# Mutations in a Minibinder for an Mth938-like Domain-Containing Protein

The target is the Mth938-like domain-containing protein from Alphaproteobacteria.

Target sequence: MADQPSPKSFESGFVPGRHIIDTYGNGGFRFAGMSHRGSILMLPSGVRAWDVTEPQAIDRTALRPIQAEAAGIELLLVGTGLDIAAIDPALRGWLKDFGVGLDVMQTGAAARTYNILVAENRKVAAALIAVA

Starting binder: QKESLEERVERLMKENWPRIKAAHEEFKKETGKEPYAFGKASEKDGKLILTITNEDDKEITLTLN

Predicted complex (target, then binder):
Amino acid sequence: MADQPSPKSFESGFVPGRHIIDTYGNGGFRFAGMSHRGSILMLPSGVRAWDVTEPQAIDRTALRPIQAEAAGIELLLVGTGLDIAAIDPALRGWLKDFGVGLDVMQTGAAARTYNILVAENRKVAAALIAVA
Amino acid sequence: QKESLEERVERLMKENWPRIKAAHEEFKKETGKEPYAFGKASEKDGKLILTITNEDDKEITLTLN
Repeated sequence: MADQPSPKSFESGFVPGRHIIDTYGNGGFRFAGMSHRGSILMLPSGVRAWDVTEPQAIDRTALRPIQAEAAGIELLLVGTGLDIAAIDPALRGWLKDFGVGLDVMQTGAAARTYNILVAENRKVAAALIAVA
Repeated sequence: QKESLEERVERLMKENWPRIKAAHEEFKKETGKEPYAFGKASEKDGKLILTITNEDDKEITLTLN
């Protein structure tokens, strides 16, 4: 049987630091020479796994990590998948309340825009739904 | 103030990041497969152990100091 009989464990859904997005597709993203299958958040503190798979699931709870790091974020880019999709219209006002602007676009466009803005030292974050 | 487990894991990820990144690069070189970015941290004998895997379920471990 396994030789970890009573391990205490915690899934590390966090990669520290600013990274650009190297590629997207196949249900995930590649960055920093590594890959993740699933959606991601690109935050000032680092990259986190994101459990959102569709635009309708984007709500205040899903974006709480953005709120938590709002001091470092001027603009949130939301990638809604293969096609641009509507998200809860109340989110723009809510994000603005703590100083974060919102742009919504297809995931590929969001990833490319994110990389450009990071290269320009802009205070940007991204919330990206994975595409096949 | 006492640090939560989650805060401890994130701090150690940051403090050990050069070693963690190097381990990912070597693992990729040895296996020919890009490793998964997010691993699993577990506690053994008061230390945190990071487990890094790839799509073939091969793995390596790294002690976080």

Both the structures and the verdicts here are computed: each design is judged from a predicted model of the complex and how well its interface scores, not from a measurement.

## H24Y + Y36F

We begin with two mutations in the binder. H24, on the first helix, rests against the target's M34. Y36, in the loop after that helix, makes only light contact with the target's M34, S35 and R37.

The pair is predicted to be beneficial, so it becomes the incumbent. Y24 still rests against M34, while F36 keeps just a light touch on S35. Elsewhere, the binder's A41 now meets F10, and the binder's K28 no longer sits close to the target's R30. Both are positively charged, so easing that repulsion may help, but we can't divide the credit between the two mutations.

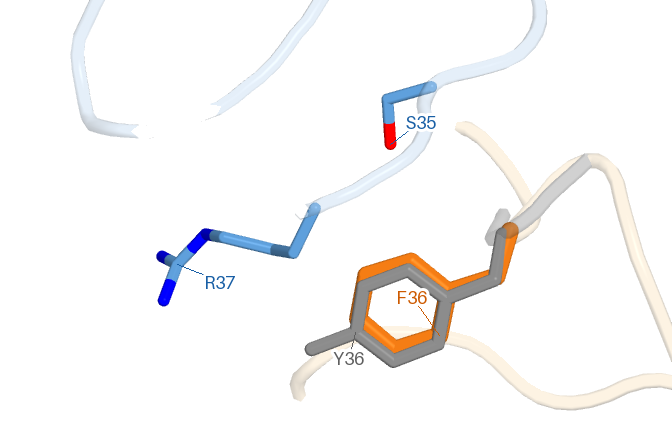
Y36F in close-up, with the old side chain in gray, the new one in orange, and the target's S35 and R37 in blue. In every panel, a dashed line is a polar contact in that particular model; the discussion ignores those that don't recur across predictions.

## V9T

Next, a single mutation on the first helix. V9 lies against the target's F10, and threonine is close to valine in size but carries a hydroxyl.

The new design is expected to be a stronger binder, and T9 is carried forward. Its contact is the same as before: F10, and nothing new. Threonine is the more polar of the two, which may suit a helix position partly open to water, but the contacts themselves don't explain the gain.

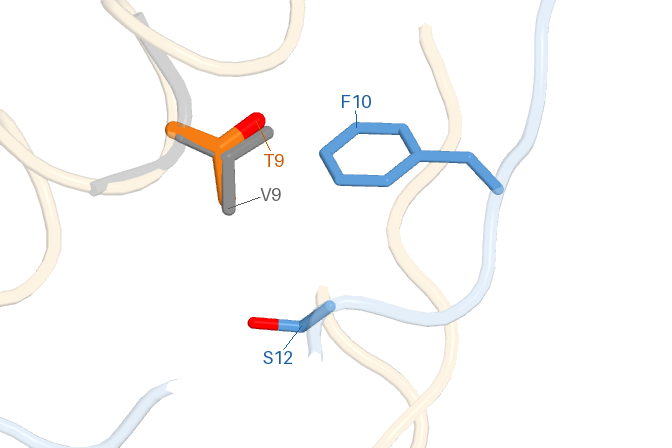
V9T in close-up, with the target's F10 and S12.

## E10D + A41L

Now one helix mutation and one strand mutation. E10 touches the target's F14 and forms a salt bridge with its R48. A41, on the binder's first strand, shares a backbone-to-backbone hydrogen bond with F10 and also touches that residue's side chain.

Predicted affinity falls, and the incumbent stays. Yet D10 keeps both F14 and the salt bridge, and L41 keeps its F10 contacts while adding S12. What disappears is the contact between the binder's E6 and F10. Leucine's extra bulk may disturb that neighborhood, though the pair doesn't tell us which mutation is responsible.

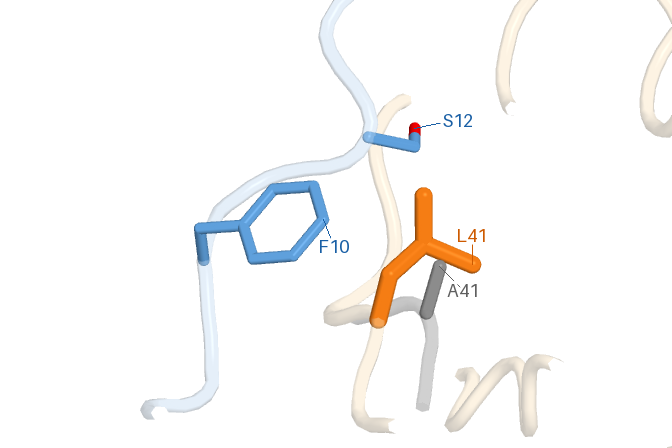
A41L in close-up, with the target's F10 and S12.

## A37F + E43Y

This step places two aromatics. A37, in the loop, sits against the target's F31 and M34 and shares a backbone hydrogen bond with S35. E43, on the first strand, pairs with K8 through backbone alone.

The pair is predicted to destabilize the complex badly, so we set it aside. F37 keeps M34 and the S35 hydrogen bond, but exchanges F31 for V15 and H36. Y43 reaches F10 while its backbone bond to K8 disappears. Y24 and E34 gain hydrogen bonds at S35, but L5 and E6 both let go of F10. A likely reason is size: phenylalanine is far bulkier than the alanine it replaces.

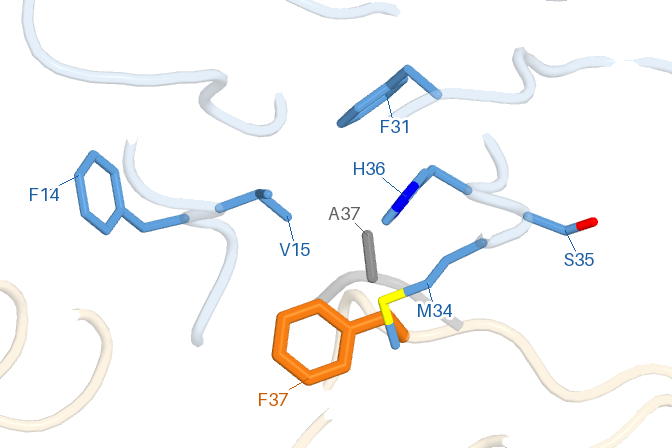
A37F in close-up, with the target's F14, V15, F31, M34, S35 and H36.

## E25K

Here is a full charge reversal on the helix. E25 only grazes the target's A32.

It is predicted to be neutral, and the incumbent is kept. K25 has no lasting contact with the target at all. With so little touching here before or after, it is reasonable that even a reversed charge counts for little.

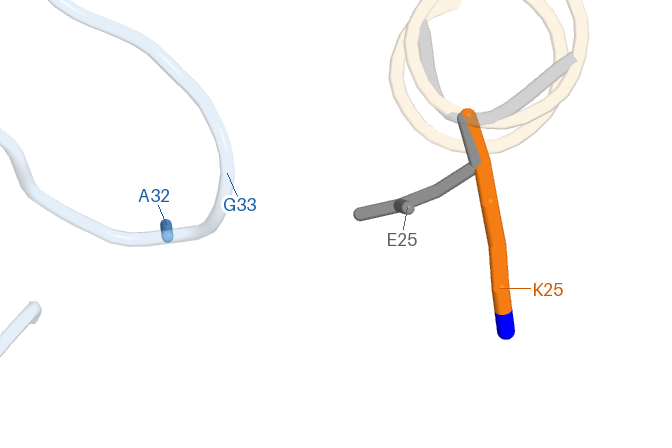
E25K in close-up, with the target's A32 and G33.

## T9I + E10D

Two neighbors on the helix change together. T9 touches the target's F10; E10 holds F14 and the salt bridge with R48.

This version is expected to be a weaker binder, and it goes no further. I9 leaves F10 and meets S12 instead, while D10 again keeps both of its contacts. The binder's A41 also loses its side-chain contact with F10. A greasy isoleucine beside a polar serine is a less natural match, which may contribute, but aspartate's share remains unknown.

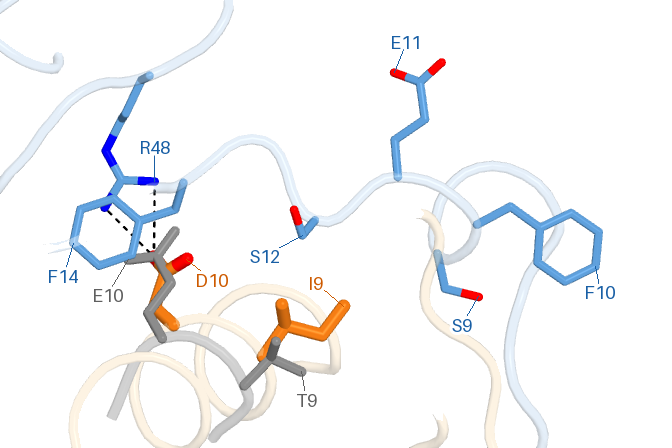
T9I and E10D in close-up, with the target's S9, F10, E11, S12, F14 and R48.

## E6I + T61D

One of these mutations is at the interface and one is away from it. E6, on the first helix, lies against the target's F10. T61, on the binder's third strand, touches nothing on the target.

The pair is predicted to bind more tightly, and it becomes the new incumbent. I6 still meets F10, D61 remains clear of the target, and K40 gives up its contact with S9. A nonpolar isoleucine should suit an aromatic ring better than a charged glutamate does. That is an inference, since T61D came along too.

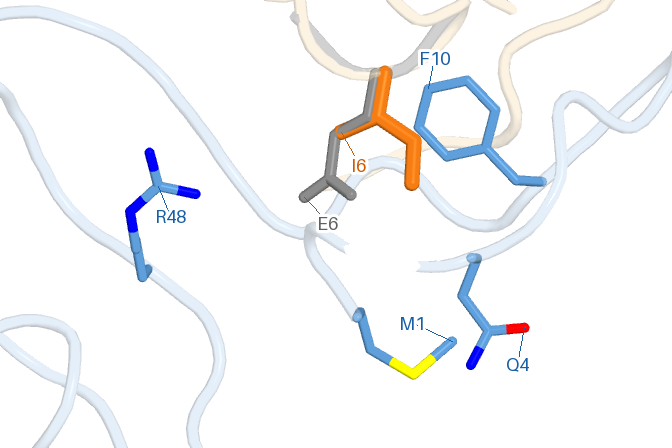
E6I in close-up, with the target's M1, Q4, F10 and R48.

## K14R + K40V

Two lysines are replaced. K14, on the helix, touches the target's F14 and P16. K40, on the first strand, lies against the target's E11.

Predicted affinity hardly moves, and the incumbent holds its place. R14 keeps P16 but loses F14. V40 spreads a faint contact over S9, F10, E11 and S12. Arginine preserves the positive charge at 14, while valine gives up the one facing E11; as a pair, they come out even.

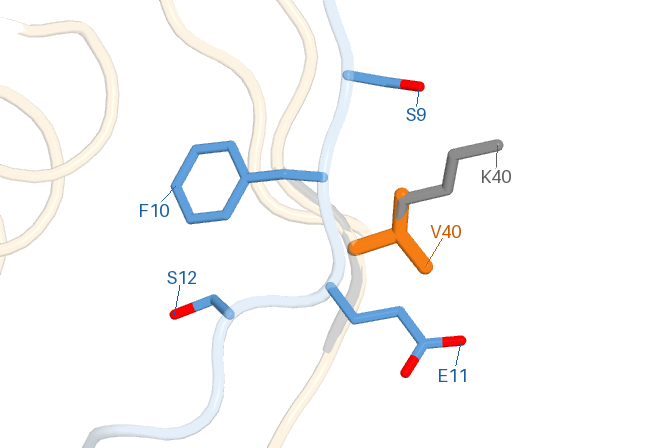
K40V in close-up, with the target's S9, F10, E11 and S12.

## L5Y + M13F

Two nonpolar helix residues become aromatic. L5 touches the target's K8 and F10, and M13 touches V15 and P16.

This step is predicted to be strongly deleterious, so neither mutation is kept. Y5 holds F10 but loses K8, and F13 trades V15 and P16 for F14. F38 picks up F31, yet I6 loses F10, and K21 loses both its contact with A32 and its hydrogen bond to that residue's backbone. The rigid rings may fit poorly where flexible side chains sat, though we can't say which one matters more.

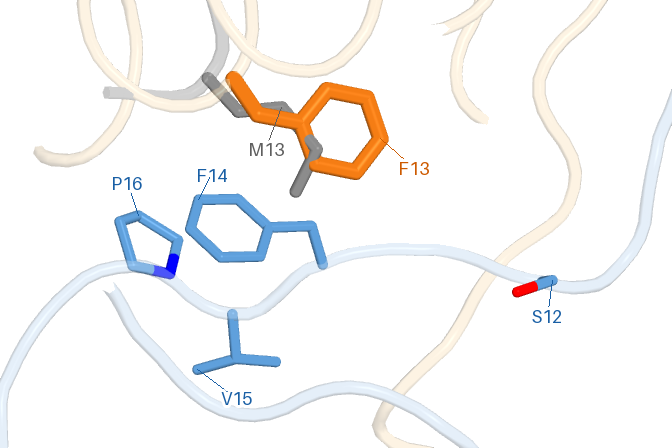
M13F in close-up, with the target's S12, F14, V15 and P16.

## W17E

A single mutation again, and a drastic change of character. W17, on the helix, covers the target's V15, P16 and M34.

The mutant is predicted to bind more weakly, and the tryptophan stays. E17 retains only P16. M13 shifts from V15 to F14, I20 gains P16, K14 loses P16, and K21 loses its hydrogen bond to the backbone of A32. The probable reason is that a small charged side chain can't replace a broad aromatic one against nonpolar V15 and M34.

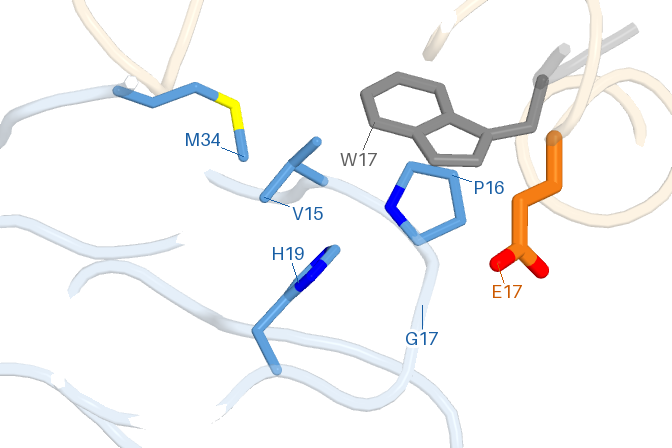
W17E in close-up, with the target's V15, P16, G17, H19 and M34.

## I6E + F38I

This step returns glutamate to position 6 and also changes F38. I6 touches the target's F10. F38, on the first strand, reaches G13, F14, V15, H36, V47, R48 and A49.

The complex is predicted to be far less stable, and the incumbent remains. E6 has no lasting contact. I38 keeps much of the old set and adds S12, but loses F14 and V15. G39 moves its backbone hydrogen bond from S12 to G13, M13 drops V15, and K21 drops A32. Losing nonpolar surface at both positions may be the cause, with the shares unresolved.

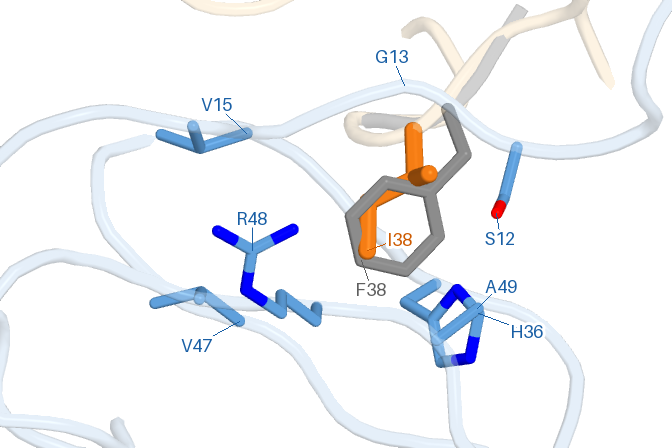
F38I in close-up, with the target's S12, G13, V15, H36, V47, R48 and A49.

## L5A + F38Y

F38 changes again, this time only by a hydroxyl, and L5 is trimmed to alanine. Remember their contacts: K8 and F10 for L5, and that long list for F38.

The result is expected to be a much weaker binder, and both mutations are dropped. A5 keeps F10 alone. Y38 keeps only G13. E34 gains a hydrogen bond to S35, while M13 loses V15 and K21 loses A32. Tyrosine's polar hydroxyl may be unwelcome in so nonpolar a spot, but L5A clouds the reading.

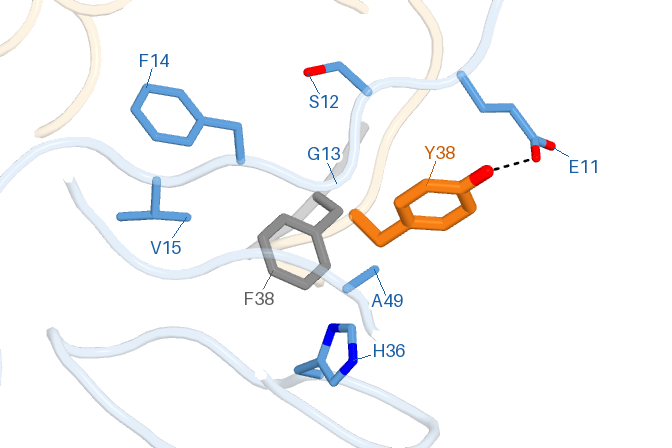
F38Y in close-up, with the target's E11, S12, G13, F14, V15, H36 and A49.

## E10L + A37I

Both positions are familiar. E10 touches F14 and pairs with R48; A37 touches F31 and M34 and hydrogen-bonds with S35 through its backbone.

Predicted affinity drops sharply, and the incumbent is unchanged. This time the model doesn't place the binder reliably, so there are no new contacts to interpret. Leucine can't form the salt bridge with R48, and that may be part of the story; isoleucine's added bulk may be another.

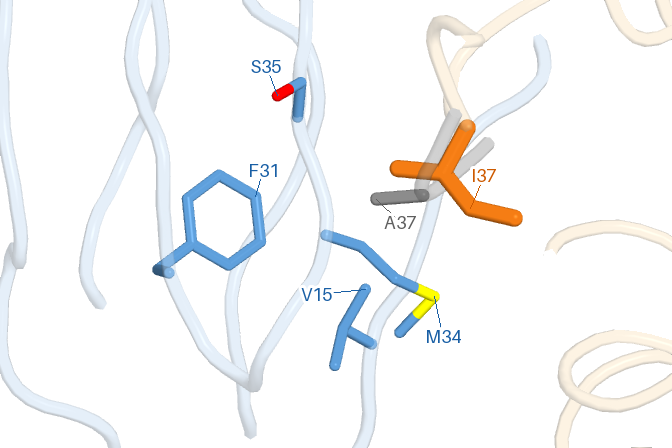
A37I in close-up, with the target's V15, F31, M34 and S35.

## F36S

Now F36 alone. In the incumbent this loop residue lies against the target's R37.

Serine here is predicted to be severely deleterious, and F36 stays. S36 merely brushes S35. Around it, M13 swaps V15 for F14, A37 gains S35, F38 gains F31, and K21 loses A32. Serine is small and polar, so the likely loss is the phenylalanine's large nonpolar surface.

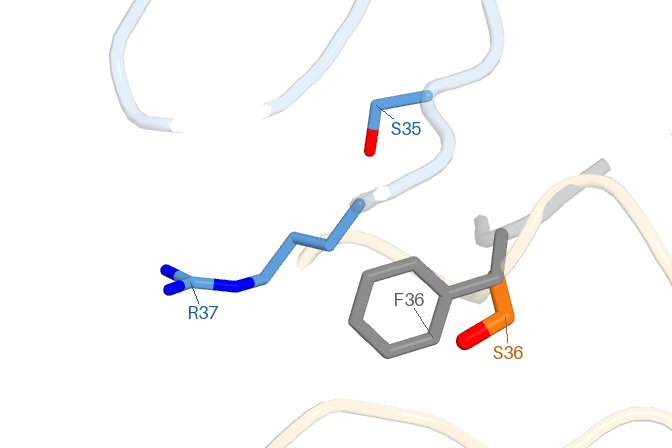
F36S in close-up, with the target's S35 and R37.

## T9F

Position 9 once more, on its own. T9 touches the target's F10.

The mutation is predicted to be neutral, so T9 remains. F9 keeps F10 and adds S12, and G39's backbone gains a hydrogen bond to S12, while K14 loses P16. Extra aromatic surface brings contacts here, but apparently no net benefit.

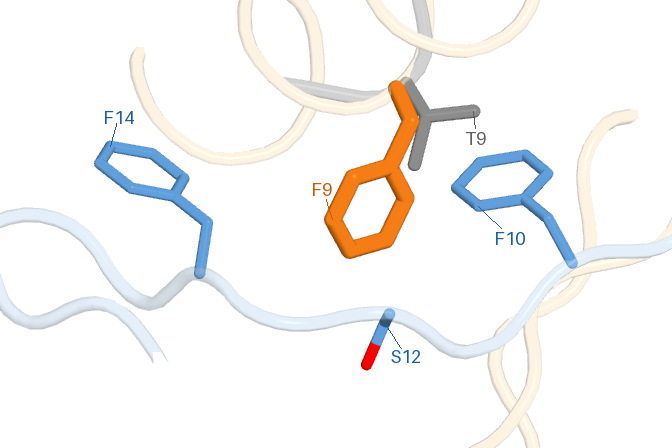
T9F in close-up, with the target's F10, S12 and F14.

## E25Y

Finally, position 25 takes an aromatic. E25 still only grazes A32.

The tyrosine version is predicted to bind less well, and the incumbent stands. Y25 finds no lasting contact. G39's backbone gains a hydrogen bond to S12 and K40 gains S9, but K21 loses its contact with A32. Since lysine at 25 also gave up the light touch without harm, that loss alone can't be the reason; tyrosine's bulk may be.

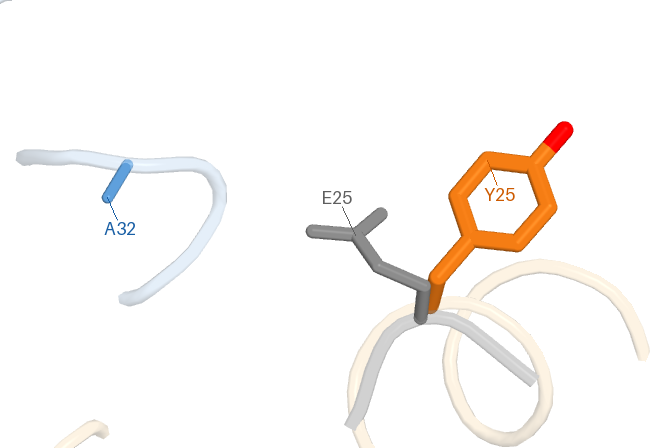
E25Y in close-up, with the target's A32.

## The final design

The best design overall is the one that came out of E6I + T61D. It carries H24Y, Y36F, V9T, E6I and T61D, and is predicted to bind far more tightly than the starting binder.

Final binder: QKESLIERTERLMKENWPRIKAAYEEFKKETGKEPFAFGKASEKDGKLILTITNEDDKEIDLTLN

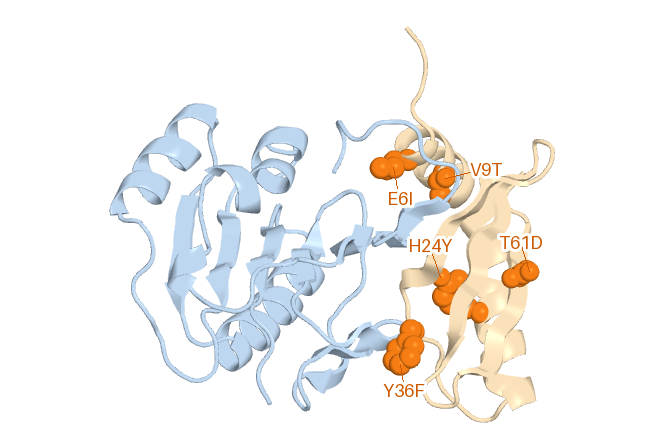
The whole final complex, with the target in pale blue, the binder in pale orange, and the side chains that differ from the start as orange spheres.

## What this target wants from a binder

The predictions favor a nonpolar helix face against the target's F10, F14, V15, P16 and M34. W17 should stay large and aromatic; its loss was tested alone. Position 6 seems to prefer isoleucine over glutamate, though both tests were paired. L5 and M13 also look worth keeping, with the same caution.

In the loop, F36 has the clearest case, because serine alone did great harm. Position 37 appears to want something small: phenylalanine and isoleucine both fared badly, each with a partner mutation. On the strand, F38 looks hard to replace, even by isoleucine or tyrosine, though neither was tried alone. The backbone hydrogen bonds from G39, A41 and E43 to S12, F10 and K8 are worth preserving.

Charge belongs in a few places: E10 facing R48, E34 facing R30, and K21 at the backbone of A32. Position 9 is more forgiving, accepting threonine or phenylalanine, and position 25 accepts lysine but not tyrosine. What the predictions advise against is polar or charged replacements in the nonpolar patch, and added bulk where the fit is already close.